Client: The target is a PaaI family thioesterase from Pseudomonadota.

Target sequence: MVGSPANLLNDRENVSIRDTIDRLNKHQPPCLTALNGPTEEINLEDKTALMSYTIPLDFCHSGNVVQGGFVASMLDAAMSHAVFANIENTTAVLTLELKVSYLAASLAGPFTAEGKIIRAGRSIAFLDGKLFNEQGELTATASSTGKIILAKTI

Starting minibinder sequence: SSHFRFLRLFSTEAVEVLLRIARFLLENPDASESEVLALYERYAREYGVSDPDELIDLKDLVEIFHDWSGDREKMEEIVRALEEILAAR

In silico complex, binder last:
Amino acid sequence: MVGSPANLLNDRENVSIRDTIDRLNKHQPPCLTALNGPTEEINLEDKTALMSYTIPLDFCHSGNVVQGGFVASMLDAAMSHAVFANIENTTAVLTLELKVSYLAASLAGPFTAEGKIIRAGRSIAFLDGKLFNEQGELTATASSTGKIILAKTI
Amino acid sequence: SSHFRFLRLFSTEAVEVLLRIARFLLENPDASESEVLALYERYAREYGVSDPDELIDLKDLVEIFHDWSGDREKMEEIVRALEEILAAR
């Protein structure tokens, strides 16, 4: 009987992904604690990270419309977490430029933000972001350029 | 304008190097990576780019521009962004 190495590799990949998500969520910067934006999923093939948010009325400017700066924060965090999740030893991503397109009102409540690495070298990353409401509708997009800071290798 | 205004954060010498490279790639989309990197090294010396951190960032950008060289519209956008930065200085 020949055991399948594929079963063991799938288990190791799933454990590695969960360990990465757990590490990202354990070391959240204070701004993500305030936004309550845990990392939910990563995809190493697509070079993506998914963040979930539940945005209260405290972040709204009129009625239940989320203020544009907090929409930008959800997207920027998702894009930087695509780098943290997919590029080993990243200690910081310094946003050099951020552009947000607001496509529809973002209403208080649940959101999913996807960050994606479009192209990254050793120090420069080009990133895209998408923000979805509870109904799965795209309410905003972003693009950014980040400076990747890596941990020293000994 | 799109993803390239951040290039204003680089020195004038570095922006001139990137502009020469981007123009070369626009005219020579089939150039090899080794050819483009050799041009980068020559231009960096010619323009006097000496900051080690800037040289690392520029090498990354040159490699990324080379990866995109087959996209004429993107290369034209990059050239225009670099030209606008130099014109503002």

Consultant: All structures and effects on binding here come from computation, not measurement.

Client: What does D67K, in the binder's fourth helix, do?

Consultant: This design is predicted to bind more weakly. D67 forms a salt bridge with target R119, whereas lysine hardly reaches it and puts like charges near each other. Binder I64 picks up packing against target A120 and I124, but apparently too little to compensate. The starting design remains the parent.

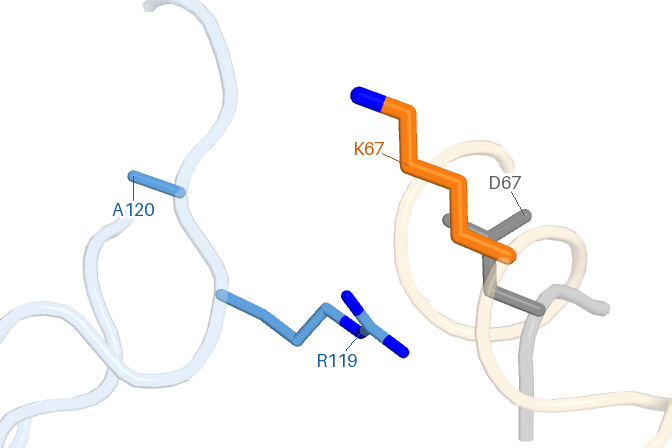
D67K near target R119 and A120, with the old side chain in gray, the new one in orange and target residues in blue. Each close-up shows one of several predicted models, with close polar atoms joined by dashes; the text goes by what most predictions agree on, which may be fewer bonds.

Client: And D60G, in the same helix?

Consultant: The modelled interface deteriorates sharply, so D60 stays. The aspartate rests against target G121 and R122, and hydrogen bonds to the backbone of R122, S123 and I124 and to the S123 side chain. Glycine has no carboxylate to hold that loop, which probably explains why this design cannot be placed reliably on the target.

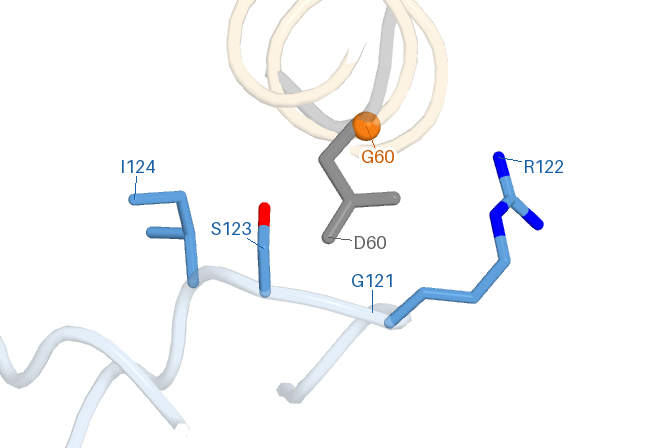
D60G laid onto the parent's pose, with target G121, R122, S123 and I124.

Client: How does F4Y in the first helix fare?

Consultant: Predicted binding is about the same. Either ring lies against target F126, so the added hydroxyl seems tolerated. Binder S2 gains a hydrogen bond to target K99 without clear benefit, and the parent keeps F4.

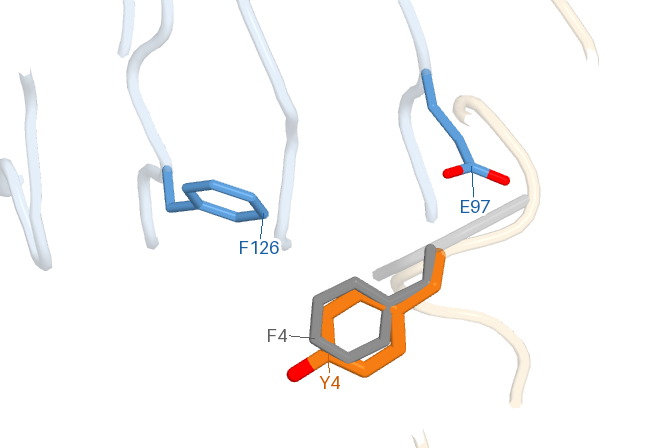
F4Y beside target E97 and F126.

Client: What about F6L, two residues along?

Consultant: That edit is predicted to diminish binding greatly, and it is dropped. F6 packs against target L96, E97, F126 and T145 and makes a backbone hydrogen bond to E97. Leucine retains only F126 and T145. Binder R5 also loses its backbone bond to E97, while binder H3 switches its hydrogen bond from target S143 to D128. The broad ring may be what seats this segment against the target's strands.

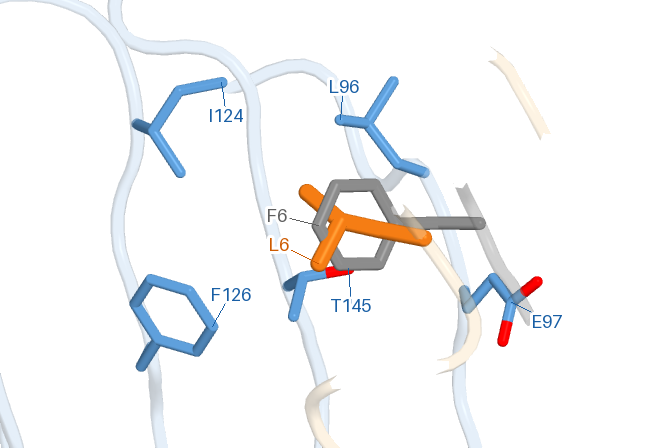
F6L among target L96, E97, I124, F126 and T145.

Client: What happens with D53E in the fourth helix?

Consultant: The modelled interface holds level. D53 has no lasting contact with the target, while the longer glutamate reaches target K147 for a salt bridge. Binder D57 already pairs with that lysine, so another partner may add little. The edit is not carried forward.

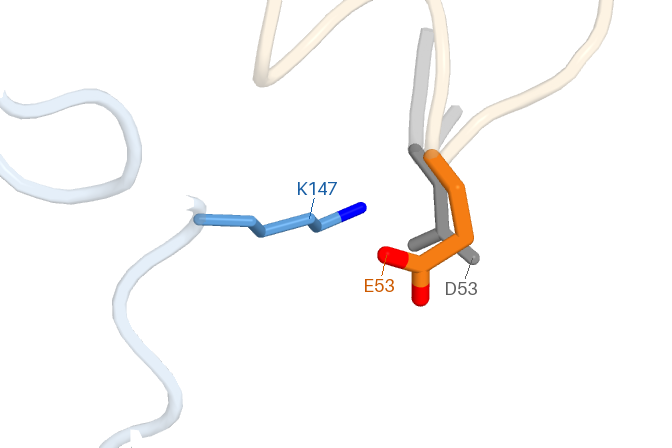
D53E with target K147.

Client: Back in the first helix, what does F4S do?

Consultant: This design is predicted to bind far more weakly. The packing against target F126 disappears, and the small, polar serine only grazes target E97. Since tyrosine is tolerated here, the aromatic ring looks like the important feature. F4 stays.

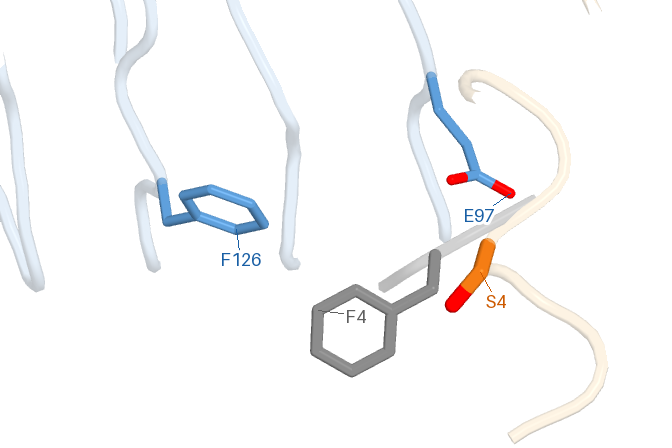
F4S near target E97 and F126.

Client: And E63R, in the fourth helix?

Consultant: The modelled interface deteriorates, so the parent keeps E63. The glutamate only brushes target R119, and arginine finds no stable partner. Lost contact explains little, but a positive charge may be unwelcome near target R119 and R122.

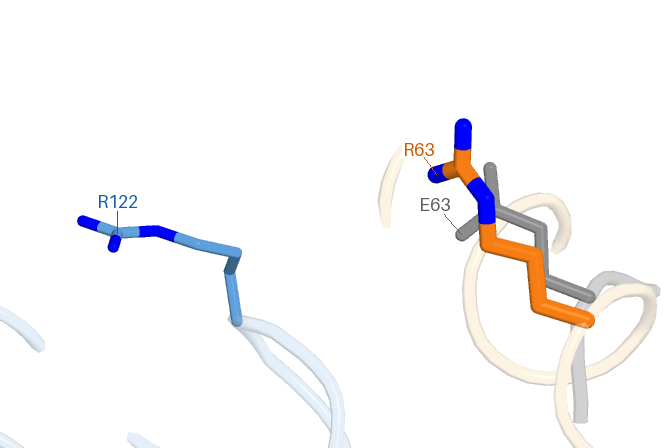
E63R with target R122.

Client: What comes of I64V next door?

Consultant: It is predicted to diminish binding. Isoleucine lies against both target R119 and F126, whereas valine, one carbon smaller, keeps only R119. The reach to the aromatic ring probably matters, and I64 is retained.

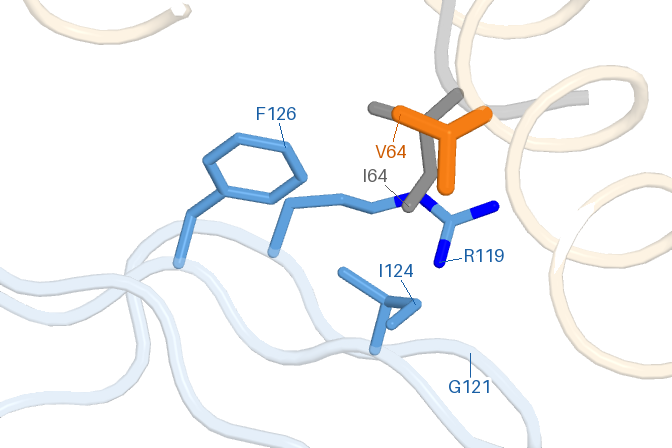
I64V among target R119, G121, I124 and F126.

Client: How about R5L in the first helix?

Consultant: Predicted binding hardly changes, and the parent stands. R5 hydrogen bonds to target E97 through its backbone, while leucine makes only glancing contact there. The arginine side chain seems dispensable, though the contacts do not explain why losing that bond costs so little.

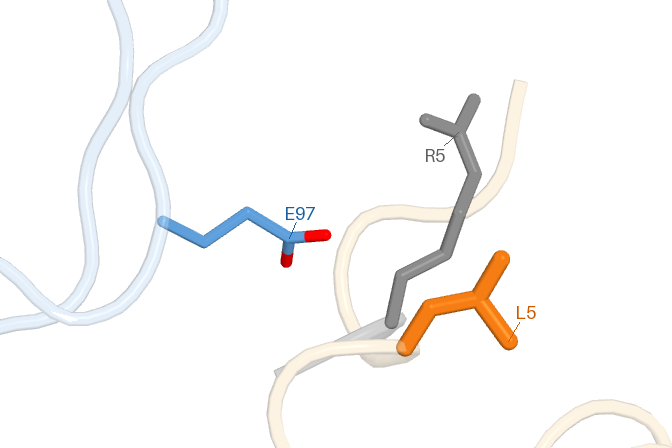
R5L beside target E97.

Client: What does I56Y in the fourth helix do?

Consultant: This design is predicted to bind more tightly and becomes the parent. Isoleucine scarcely meets target S123, but tyrosine settles against it. The larger side chain plausibly covers more of the loop held by binder D60. The gain comes even though binder H3 loses its hydrogen bond to target S143.

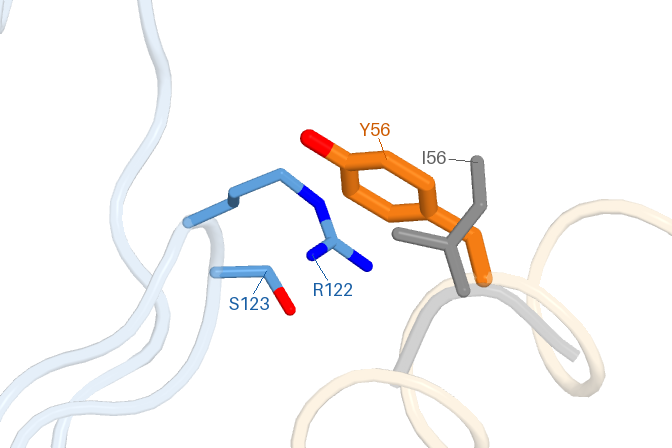
I56Y near target R122 and S123.

Client: With Y56 in place, what about D60Q?

Consultant: The edit is predicted to diminish binding severely and is discarded. In this parent, D60 adds a salt bridge with target R122 to its packing and hydrogen bonds along the loop. With glutamine, no dependable bound arrangement emerges. Glutamine can hydrogen bond, but it is longer and neutral. Together with the glycine result, this suggests the site needs a short, charged acceptor.

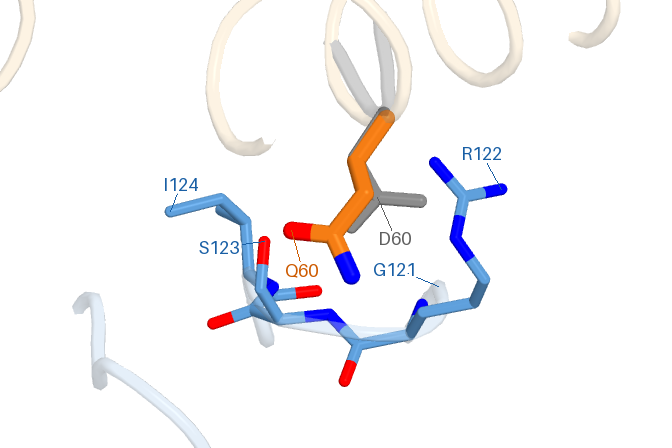
D60Q superimposed on the parent's pose, with target G121, R122, S123 and I124.

Client: And I64D, a turn further along?

Consultant: The modelled interface deteriorates drastically, so I64 remains. Where isoleucine packs against target R119 and F126, aspartate leaves the binder without a convincing placement. An acid might seem suited to the arginine, but it is probably costly beside the phenylalanine. As with valine, the likely lesson is that this position needs enough hydrophobic bulk.

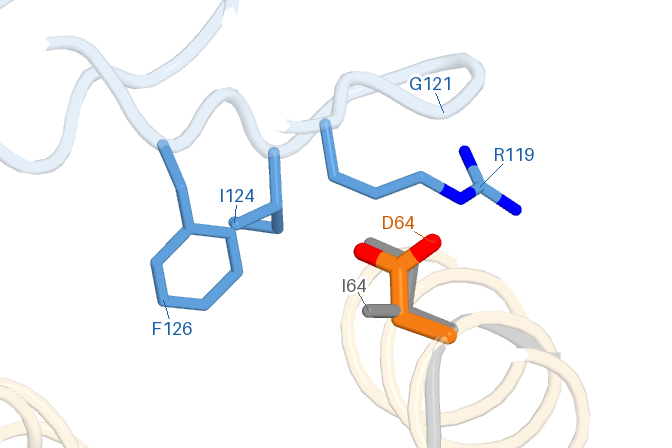
I64D laid onto the parent's pose, with target R119, G121, I124 and F126.

Client: What is the effect of R5G in the first helix?

Consultant: It is predicted to boost binding, and the new parent carries both G5 and Y56. In the previous parent, R5 leans against target E97. Glycine instead makes the backbone hydrogen bond seen in the starting design, while binder F6 stops packing against E97. Removing the side chain may ease the backbone's approach to the strand, which would also fit leucine bringing no gain.

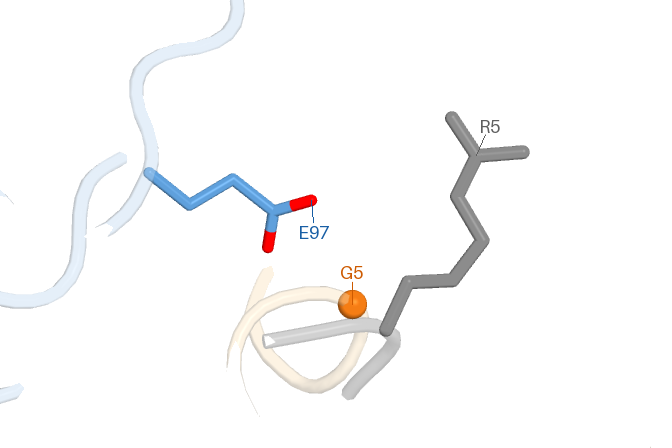
R5G beside target E97.

Client: How does S32P, in a binder loop, turn out?

Consultant: The modelled interface is essentially unchanged. Neither serine nor proline makes sustained contact with the target, so any stiffening of this loop seems to matter little. S32 is kept.

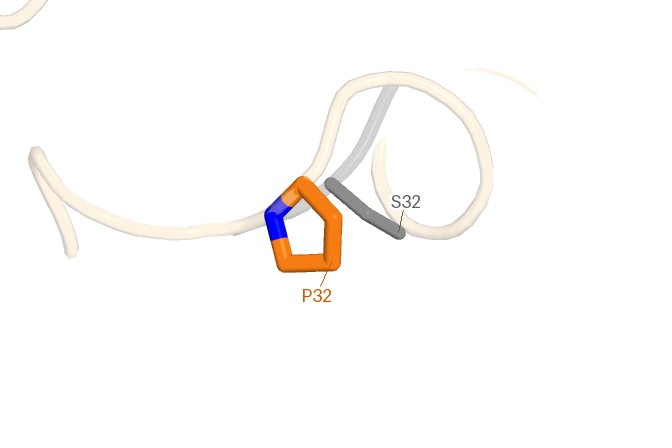
S32P, with no target residue near enough to be drawn.

Client: What about L61I in the fourth helix?

Consultant: This design is predicted to bind about as tightly as the parent, which keeps L61. Leucine touches target I124 and F126, while isoleucine touches only I124. Other binder residues also cover F126, which may soften the loss.

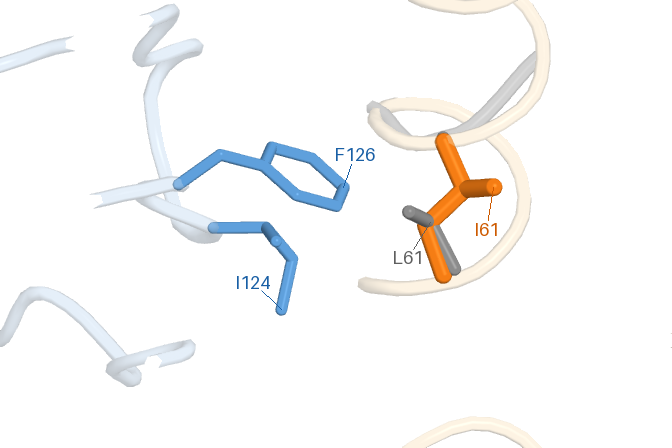
L61I with target I124 and F126.

Client: Which design comes out best overall?

Consultant: The one combining I56Y and R5G. It is predicted to bind far more tightly than the start, and its interface is modelled with confidence.

Final sequence: SSHFGFLRLFSTEAVEVLLRIARFLLENPDASESEVLALYERYAREYGVSDPDELYDLKDLVEIFHDWSGDREKMEEIVRALEEILAAR

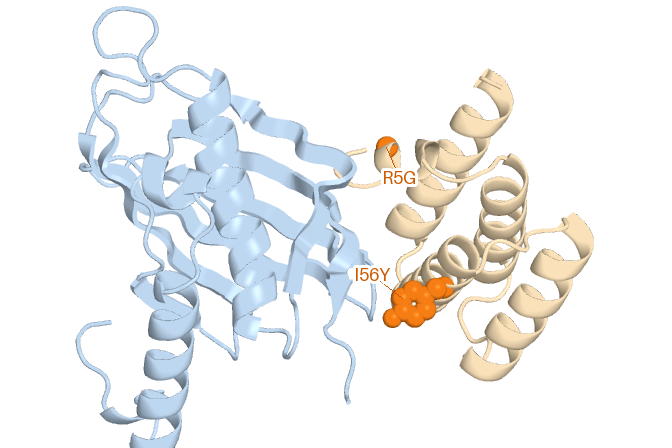
The whole final complex, with the target in pale blue, the binder in pale orange and side chains that differ from the start as orange spheres.

Client: So what does this target want from a binder?

Consultant: The predictions favor a polar grip on the target loop from G121 to S123, beside hydrophobic cover for the strands around F126. At the loop, that means aspartate at binder position 60 and the larger tyrosine at 56. On the strands, it means aromatic rings at binder positions 4 and 6 and isoleucine at 64, while 61 accepts leucine or isoleucine. Glycine is preferred at 5, where the backbone meets target E97. Binder L9 and W68 add packing, though no edit tests them.

Acidic residues suit the target's surrounding positive charges: in the final model, binder D57 pairs with target K147, E63 with R122, and D67 with R119. The predictions argue against reversing the charge at binder positions 63 or 67, removing the rings at 4 or 6, putting a smaller or acidic residue at 64, or replacing D60.